# Side-chain recognition between a minibinder and an RCK C-terminal domain protein

The target was an RCK C-terminal domain-containing protein from Actinoplanes, possibly a single domain of it.

Target sequence: MTWLEFALLHADEPCTVRVQTPGSGTVPVGPCVIAHRETGTTVLCPPDTEAPPGTRIILPAGETVEVVGAHHLDPAGTRLPEHRQFDVVR

Starting minibinder, 88 residues: MEKKIIKGISYVDGKKTYIIFELDGNEISFYHRDSKGNERLAADFALKSEENATKLFYETIKDVIENQPVEFDLKKEDKEVLEKLKKQ

Predicted complex (target, then binder):
């Protein structure tokens, strides 16, 4: 299944975030899932999302966070979708 | 907090790799660990409920059992859950 299908069917509170672009402004990215964990906050995004470390992301409530880790996850051989995970800090 | 962990063994290209599934509340993840201890995260999701996460956790393990040459170290309770899903 695609990330879009998964997020609409299963994800906890899917949302849209705004991701800083290299040249100017921000672009909307979604559906995303924000996971607040004891180890930190992560933003789960579509598999084509580009947000290298140092990129700023604006969360739905207006909070700006910075990417410190970026991971591409591919659960091939299962029903789970390919996606990207960004570790962020305030 | 206490996680549920289910570990499987896969042979890919003649190499032994562990596949480790974790269920923690409404979150599921799985990763591969090679014989040298290197880990690769393959999935990490937050789902809308613990019930949804638990169901998807076992459904994903069922996919691997059915479609890949993987041997899981399953406890009795896990086998019972997987058998119920097979009947559904």
């Amino acid at each position: 299944m695609t990330w879009l299908e998964f997020a609409l069917l299963h994800a906890d509170e899917p949302c849209t975030v705004r991701v800083q672009t290299p040249g100017s402004g921000t672009v909307p990215v979604g559906p995303c899932v924000i996971a607040h964990r004891e180890t930190g906050t992560t933003v789960l995004c579509p598999p084509d999302t580009e947000a290298p470390p140092g990129t700023r992301i604006i969360l739905p409530a207006g909070e700006t966070v910075e990417v410190v880790g970026a991971h591409h996850l591919d659960p091939a051989g299962t029903r789970l979708p390919e996606h990207r995970q960004f570790d962020v800090v305030r | 907090m206490e996680k549920k962990i289910i570990k499987g063994i896969s042979y890919v290209d003649g190499k032994k790799t562990y596949i480790i599934f974790e269920l923690d509340g409404n979150e599921i993840s799985f990763y591969h660990r090679d014989s040298k201890g290197n880990e690769r995260l393959a999935a990490d999701f937050a789902l809308k409920s613990e019930e949804n996460a638990t169901k998807l956790f076992y459904e994903t393990i069922k996919d691997v059992i059915e479609n890949q040459p993987v041997e899981f170290d399953l406890k009795k309770e896990d086998k019972e859950v997987l058998e119920k899903l097979k009947k559904q």

The target's site combined a helical segment bearing W3, F6 and H10, strand residues including V33, R37, L73 and H83, and a loop running from D74 to P81. The binder met it mainly with its third and fourth strands and first helix. All structures and binding effects described here, however plausible, were computed rather than measured.

## The binder's sheet and helix against the target loop

The first design combined F30L, A42K and D44S. Binder F30 had rested on target P75, T78 and L80, and A42 had grazed target L73, D74 and P75. Binder D44 had formed a salt bridge with target R37 and hydrogen bonds with H83 and Q85. The design ranked level with the start and was set aside. The leucine only brushed P75, the lysine bonded backbone to backbone with D74, and the serine hydrogen-bonded to all three of aspartate's partners. Gains and losses may have cancelled.

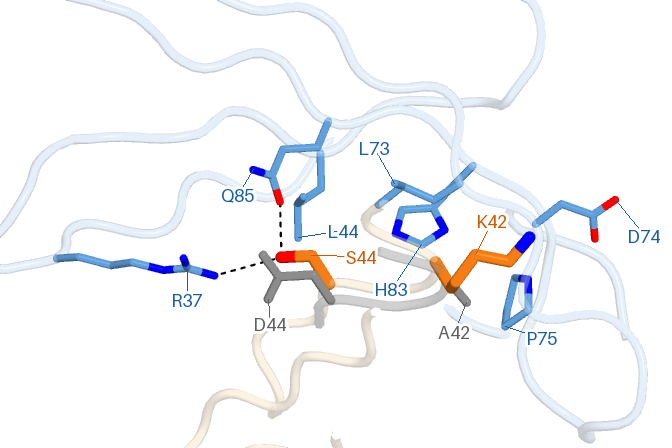
D44S and A42K near target R37, D74, H83 and Q85, with old side chains gray, new ones orange and target residues blue. These views use one predicted model apiece and draw its polar contacts as dashes; the description keeps to bonds found in a majority of the models.

F30L alone replaced the ring lying on target P75, T78 and L80 with a smaller aliphatic group. The predicted effect was neutral, and the start remained the best design so far. Leucine kept only the P75 contact, which suggested that the ring's wider reach was dispensable.

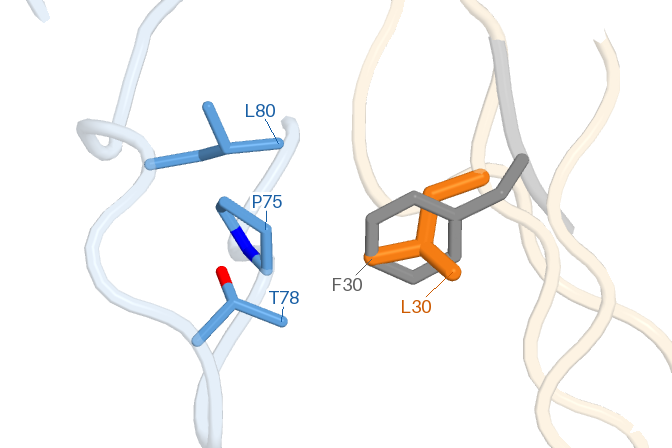
F30L beside target P75, T78 and L80.

I28R and L56F changed two binder residues that touched target L80, with L56 also reaching target F6 and R79. This was a far poorer predicted binder, and it could not be placed reliably on the target. A charge in nonpolar surroundings, crowding by the new ring, or both could have been responsible.

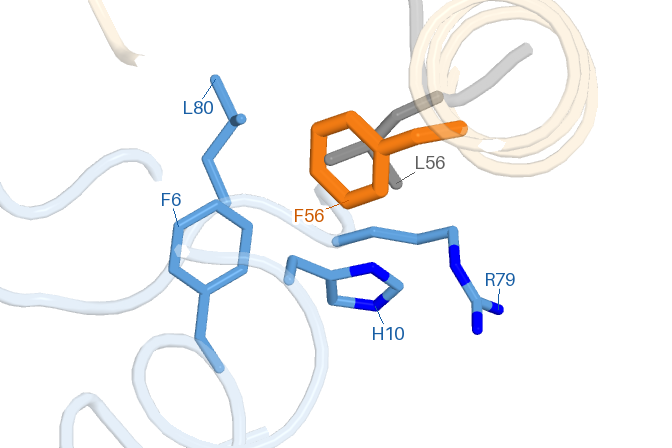
L56F among target F6, H10, R79 and L80.

D44S, A46D and D63K altered the binder's charges. D44 and D63 had formed salt bridges with target R37 and R79, respectively, while A46 had paired its backbone with target D12. The design came out far behind in the prediction, with no dependable binding arrangement. Besides removing both salt bridges, it probably set like charges together, aspartate near D12 and lysine near R79.

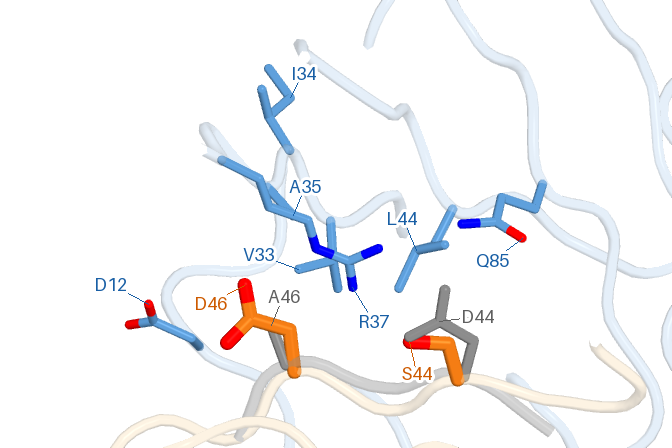
D44S and A46D laid onto the earlier design's pose, near target D12, V33, R37 and Q85.

The next design paired I28L with F30L in the third strand, where I28 had touched target L80 and F30 had spanned target P75, T78 and L80. It ranked far higher and became the best design so far. Binder L30 lay on P75, L28 had no lasting target contact, and D44 and Q68 gained packing against target L44 and G77, respectively. Since F30L alone had been neutral, I28L made the difference, at least alongside L30. Moving the side-chain branch away from the backbone may have helped the binder's sheet settle, though the contacts gave no direct explanation.

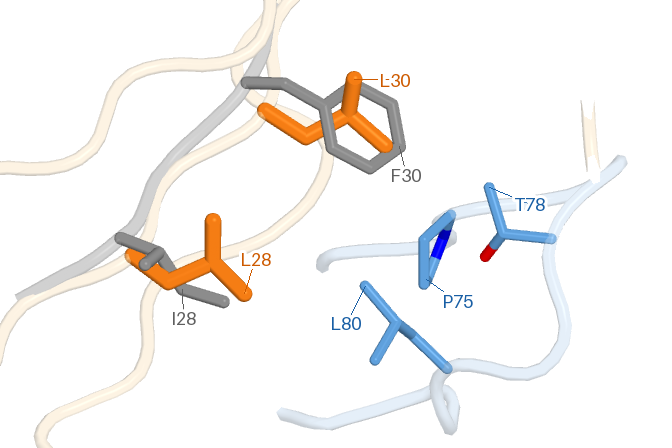
F30L and I28L beside target P75, T78 and L80.

## Along the fourth strand

L41F, D44Y and F45Y placed new aromatic side chains on the fourth strand. Binder L41 had leaned on target L73, D44 had paired with target R37, and F45 had sat among target W3, F6, L80, P81 and H83. The predicted effect was strongly negative. F41 scarcely reached L73, Y44 traded the salt bridge for packing, and Y45 kept its neighbours while adding a hydrogen bond to the P81 backbone. The losses at positions 41 and 44 may have outweighed that bond.

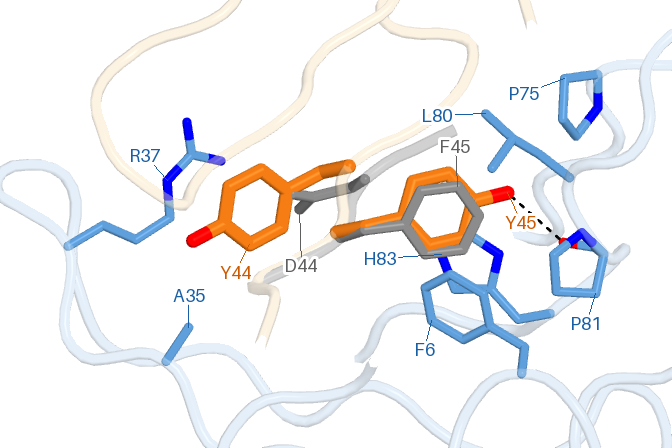
F45Y and D44Y among target F6, A35, R37, L80, P81 and H83.

F45M, L47E and V64M came together. Binder F45 had filled the pocket around target F6 and L80, L47 had covered target F6 and H10, and V64 had skimmed target G77 and T78. The design ranked far lower and yielded no trustworthy model of the complex. Losing a ring and introducing a carboxylate beside the same hydrophobic patch was a plausible cause.

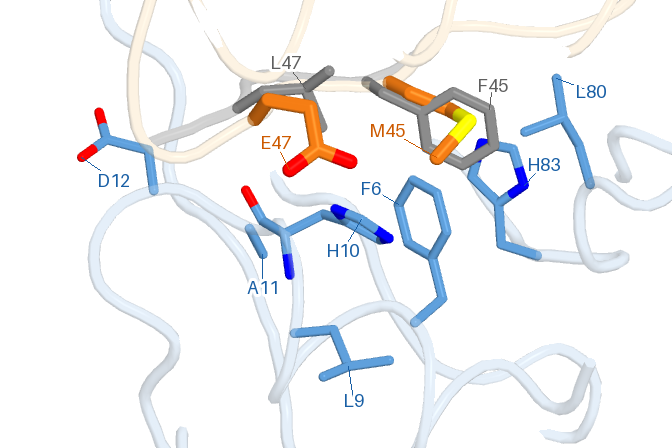
F45M and L47E laid onto the earlier design's pose, near target F6, H10, L80 and H83.

Another design carried N26S, L41V and A46G. Binder N26 had just reached target D12, L41 had met target L73, and A46 had shared a backbone hydrogen bond with D12. Together the substitutions were expected to hurt greatly. Glycine kept that bond, but serine had no stable contact, valine nearly lost L73, and the strand's backbone bonds to target D74 and H83 disappeared. Shorter side chains and a flexible glycine may have loosened the strand.

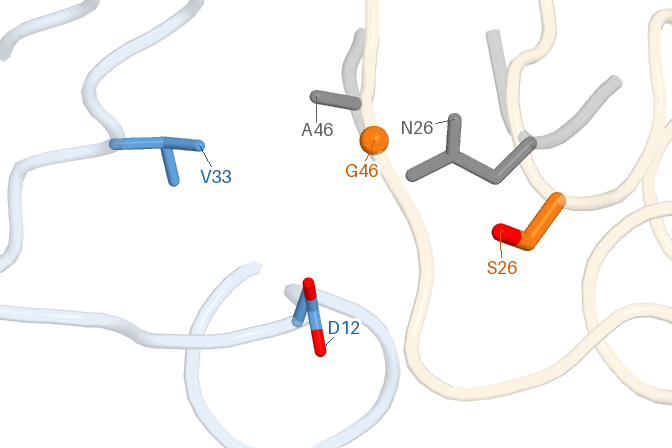
A46G and N26S near target D12 and V33.

A42L enlarged a residue whose backbone had been hydrogen-bonded to that of target D74. This single substitution gave a much poorer predicted binder. Leucine pressed against target P75, the D74 bond vanished, and binder L30 lost its own contact with P75. The new side chain seemed to disturb how the target loop lay against the sheet.

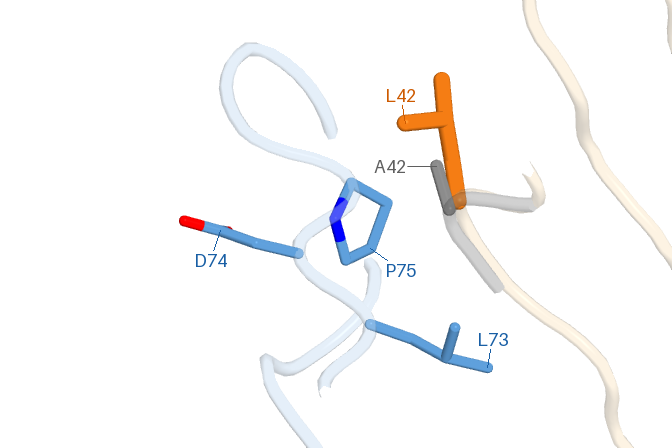
A42L beside target L73, D74 and P75.

R40V, A43L and F45S redistributed bulk along the strand. Binder R40 had grazed target D74, A43 had touched target P75, and F45 had occupied the hydrophobic pocket. The ranking hardly moved, and the design was not kept. In a shifted pose, V40 made no steady contact, L43 reached target F6 and L80, and S45 hydrogen-bonded to target H10. Leucine apparently took over part of the phenylalanine's role.

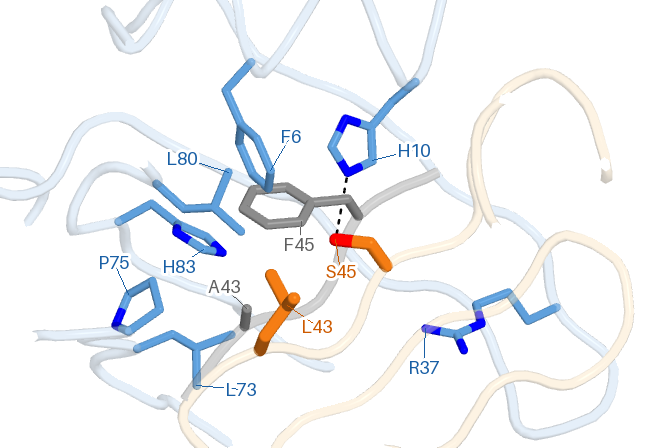
F45S and A43L among target F6, H10, P75 and L80.

A42G and F45M changed the alanine paired with target D74 and the ring enclosed by target W3, F6, L80, P81 and H83. The design fell far behind in the prediction, and its position on the target was uncertain. Glycine may have made the strand too flexible, or methionine may have filled the pocket less well than a flat ring.

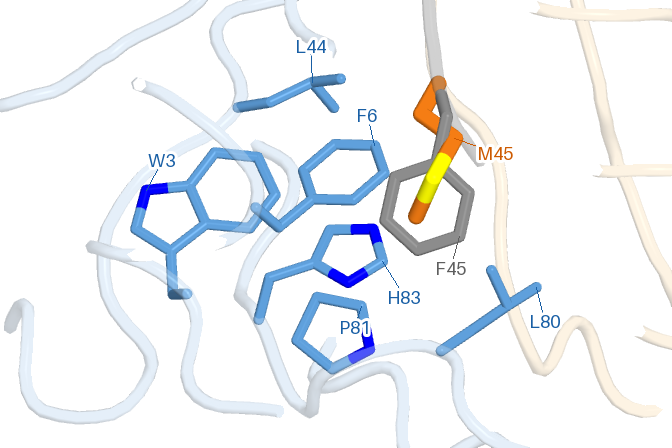
F45M among target W3, F6, L80, P81 and H83.

L41F by itself replaced the leucine resting on target L73. It ranked far lower. Although larger, phenylalanine made only glancing contact with L73, while binder A42 took the place of L30 against target P75. The site probably depended more on leucine's shape than on hydrophobic area.

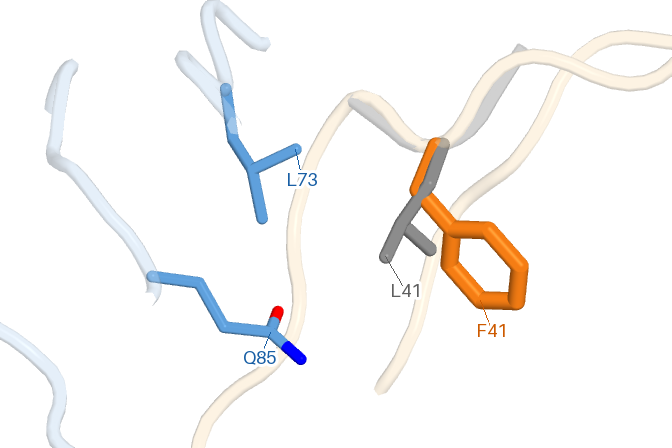
L41F near target L73 and Q85.

## The end of the fourth strand and the adjoining loop

A46V added a branched side chain where alanine had engaged target D12 through its backbone. The predicted effect was positive, making this the best design so far. Valine preserved the bond and reached target V33, and binder R40 gained a hydrogen bond to the target D74 backbone. Added nonpolar packing and valine's preference for strands both offered likely reasons.

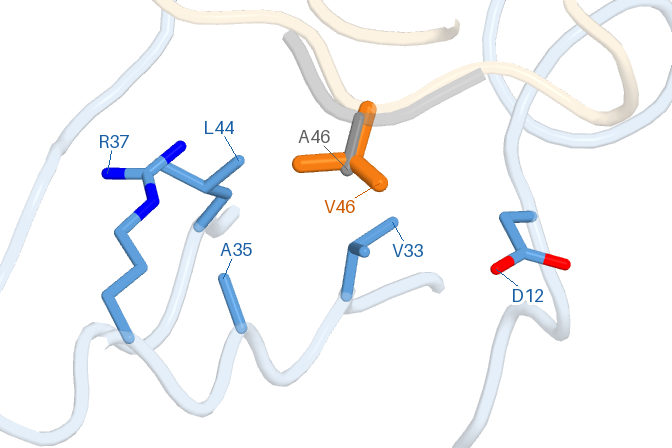
A46V near target D12, V33, A35 and L44.

V46I and Q68F followed. Binder V46 had contacted target D12 and V33, and Q68 had lain against target G77, hydrogen-bonding to its backbone. The pair ranked lower. Isoleucine extended its packing to target A35 and L44, while phenylalanine touched G77 without the hydrogen bond, and binder R40 lost its bond to target D74. The polar losses may have cost more than the packing returned, but neither substitution was tested alone.

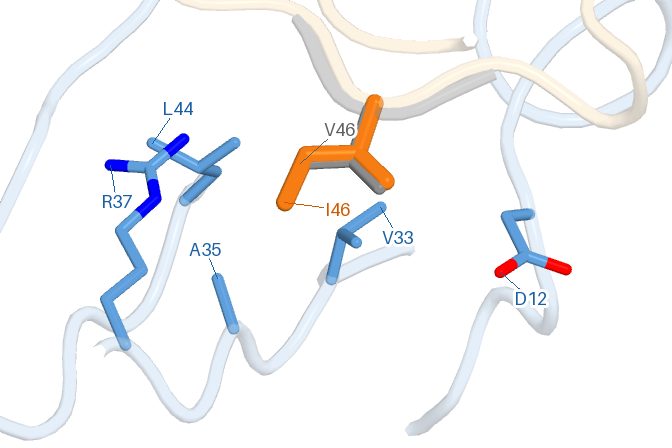
V46I near target D12, V33, A35 and L44.

A42L was then combined with K48V. Binder A42 had paired with target D74, and K48 had lain along target L9 and H10, bonding to both backbones. The result was a far poorer predicted binder. V48 held H10 but lost L9, and L42 again supplanted binder L30 at target P75. The D74 backbone bond survived this time, so disturbed packing around P75 seemed the likelier common fault.

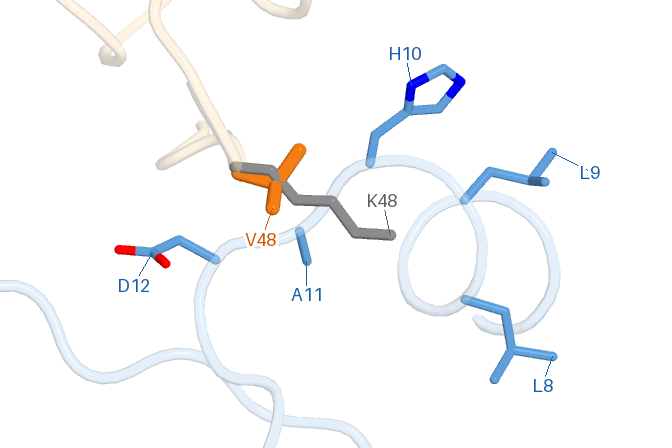
K48V beside target L8, L9, H10, A11 and D12.

## The middle of the fourth strand and the first helix

H32I, L41I and A42M altered residues facing one stretch of the target. Binder H32 had brushed target A76, L41 had touched target L73, and A42 had bonded to target D74. The predicted effect was large and negative. I32 had no persistent contact, I41 retained L73, and M42 kept the bond while leaning on target P75. Methionine may have intruded as leucine had, although its share could not be separated.

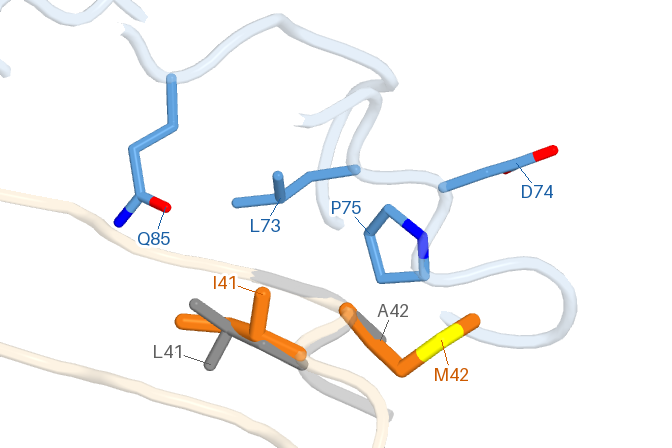
A42M and L41I near target L73, D74, P75 and Q85.

A42L with L47A enlarged the backbone partner of target D74 and shortened the leucine covering target F6 and H10. The design ranked much lower. A47 lost F6 and only skimmed H10, while L42 once more replaced binder L30 against target P75. Uncovering F6 probably compounded the penalty already seen for A42L.

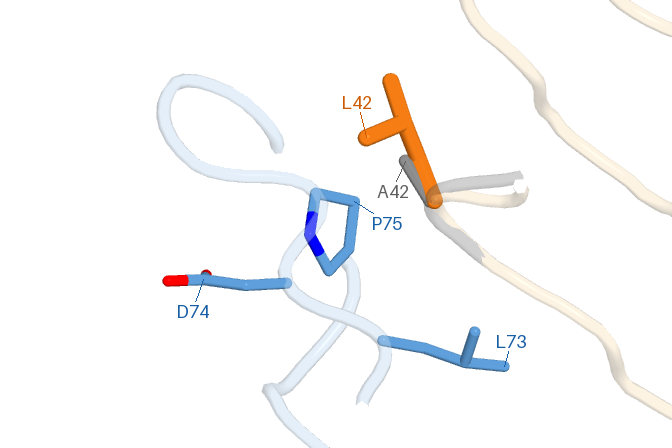
A42L beside target L73, D74 and P75.

A42K, A43G and D63W changed both strand and helix. Binder A42 had paired with target D74, A43 by now only grazed target L73, P75 and H83, and D63 had formed a salt bridge with target R79. The design came out ahead in the prediction and became the best design so far. K42 kept the backbone bond and lay against D74, while G43 made little contact. W63 covered target T78 and R79, and binder F21 and V64 also closed onto T78. Lysine beside an acidic residue and broader packing on the loop were both plausible contributors, but neither was isolated.

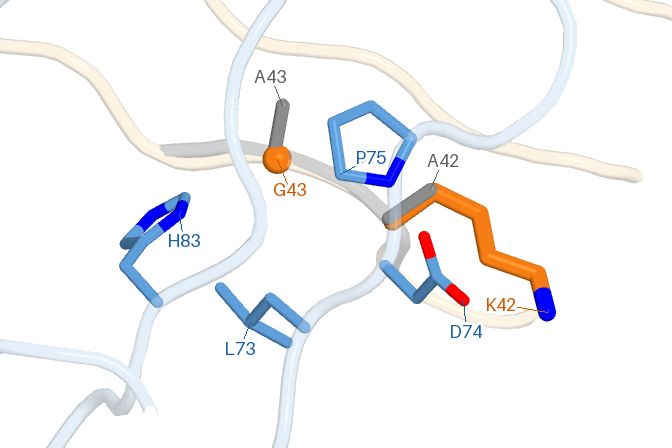
A42K and A43G near target L73, D74, P75 and H83.

N52V replaced a helix asparagine that had both touched and hydrogen-bonded to target H10. The prediction was essentially unchanged, and asparagine was retained. Valine kept the packing without the bond, suggesting that this bond contributed little net benefit.

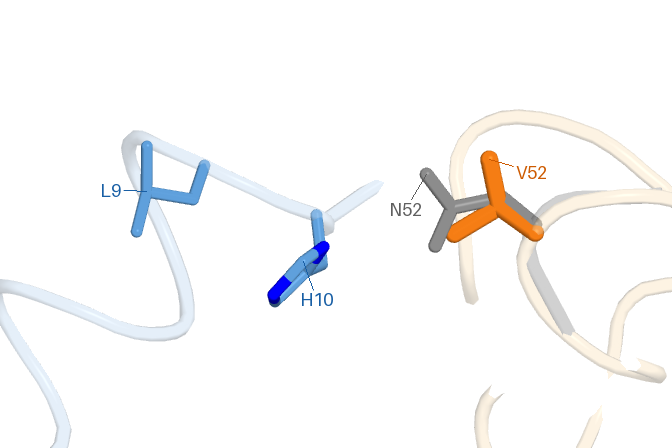
N52V beside target L9 and H10.

## The interface as a whole

The best design overall carried I28L, F30L, A42K, A43G, A46V and D63W. It was a far better predicted binder than the start, with a confidently modelled interface.

Final sequence: MEKKIIKGISYVDGKKTYIIFELDGNELSLYHRDSKGNERLKGDFVLKSEENATKLFYETIKWVIENQPVEFDLKKEDKEVLEKLKKQ

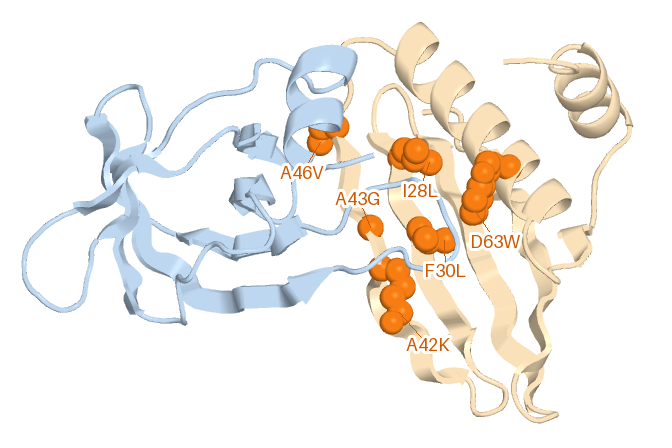
The whole final complex, with the target pale blue, the binder pale orange and side chains that differ from the start as orange spheres.

The predictions favored a binder whose fourth strand and adjoining loop made backbone hydrogen bonds to target D74, D12 and H10. Along that stretch they favored leucine at 41 against target L73, aspartate at 44 opposite target R37, and valine at 46 against target V33. Binder F45 and L47 covered the hydrophobic patch around target F6. Replacement of F45 was tolerated only in a design where leucine at 43 reached that patch.

At the target loop, the predictions favored leucines at binder positions 28 and 30, with L56 retained against target L80. Lysine at 42, glycine at 43 and tryptophan at 63 were favored as a set, while position 52 accepted either asparagine or valine.

The clearest substitutions to avoid were L41F and A42L. Every design in which binder residue 42 packed against target P75 ranked far lower, whereas a lysine that engaged target D74 was accommodated. On the weaker evidence of combined substitutions, the predictions also favored keeping binder positions 28, 46 and 47 uncharged.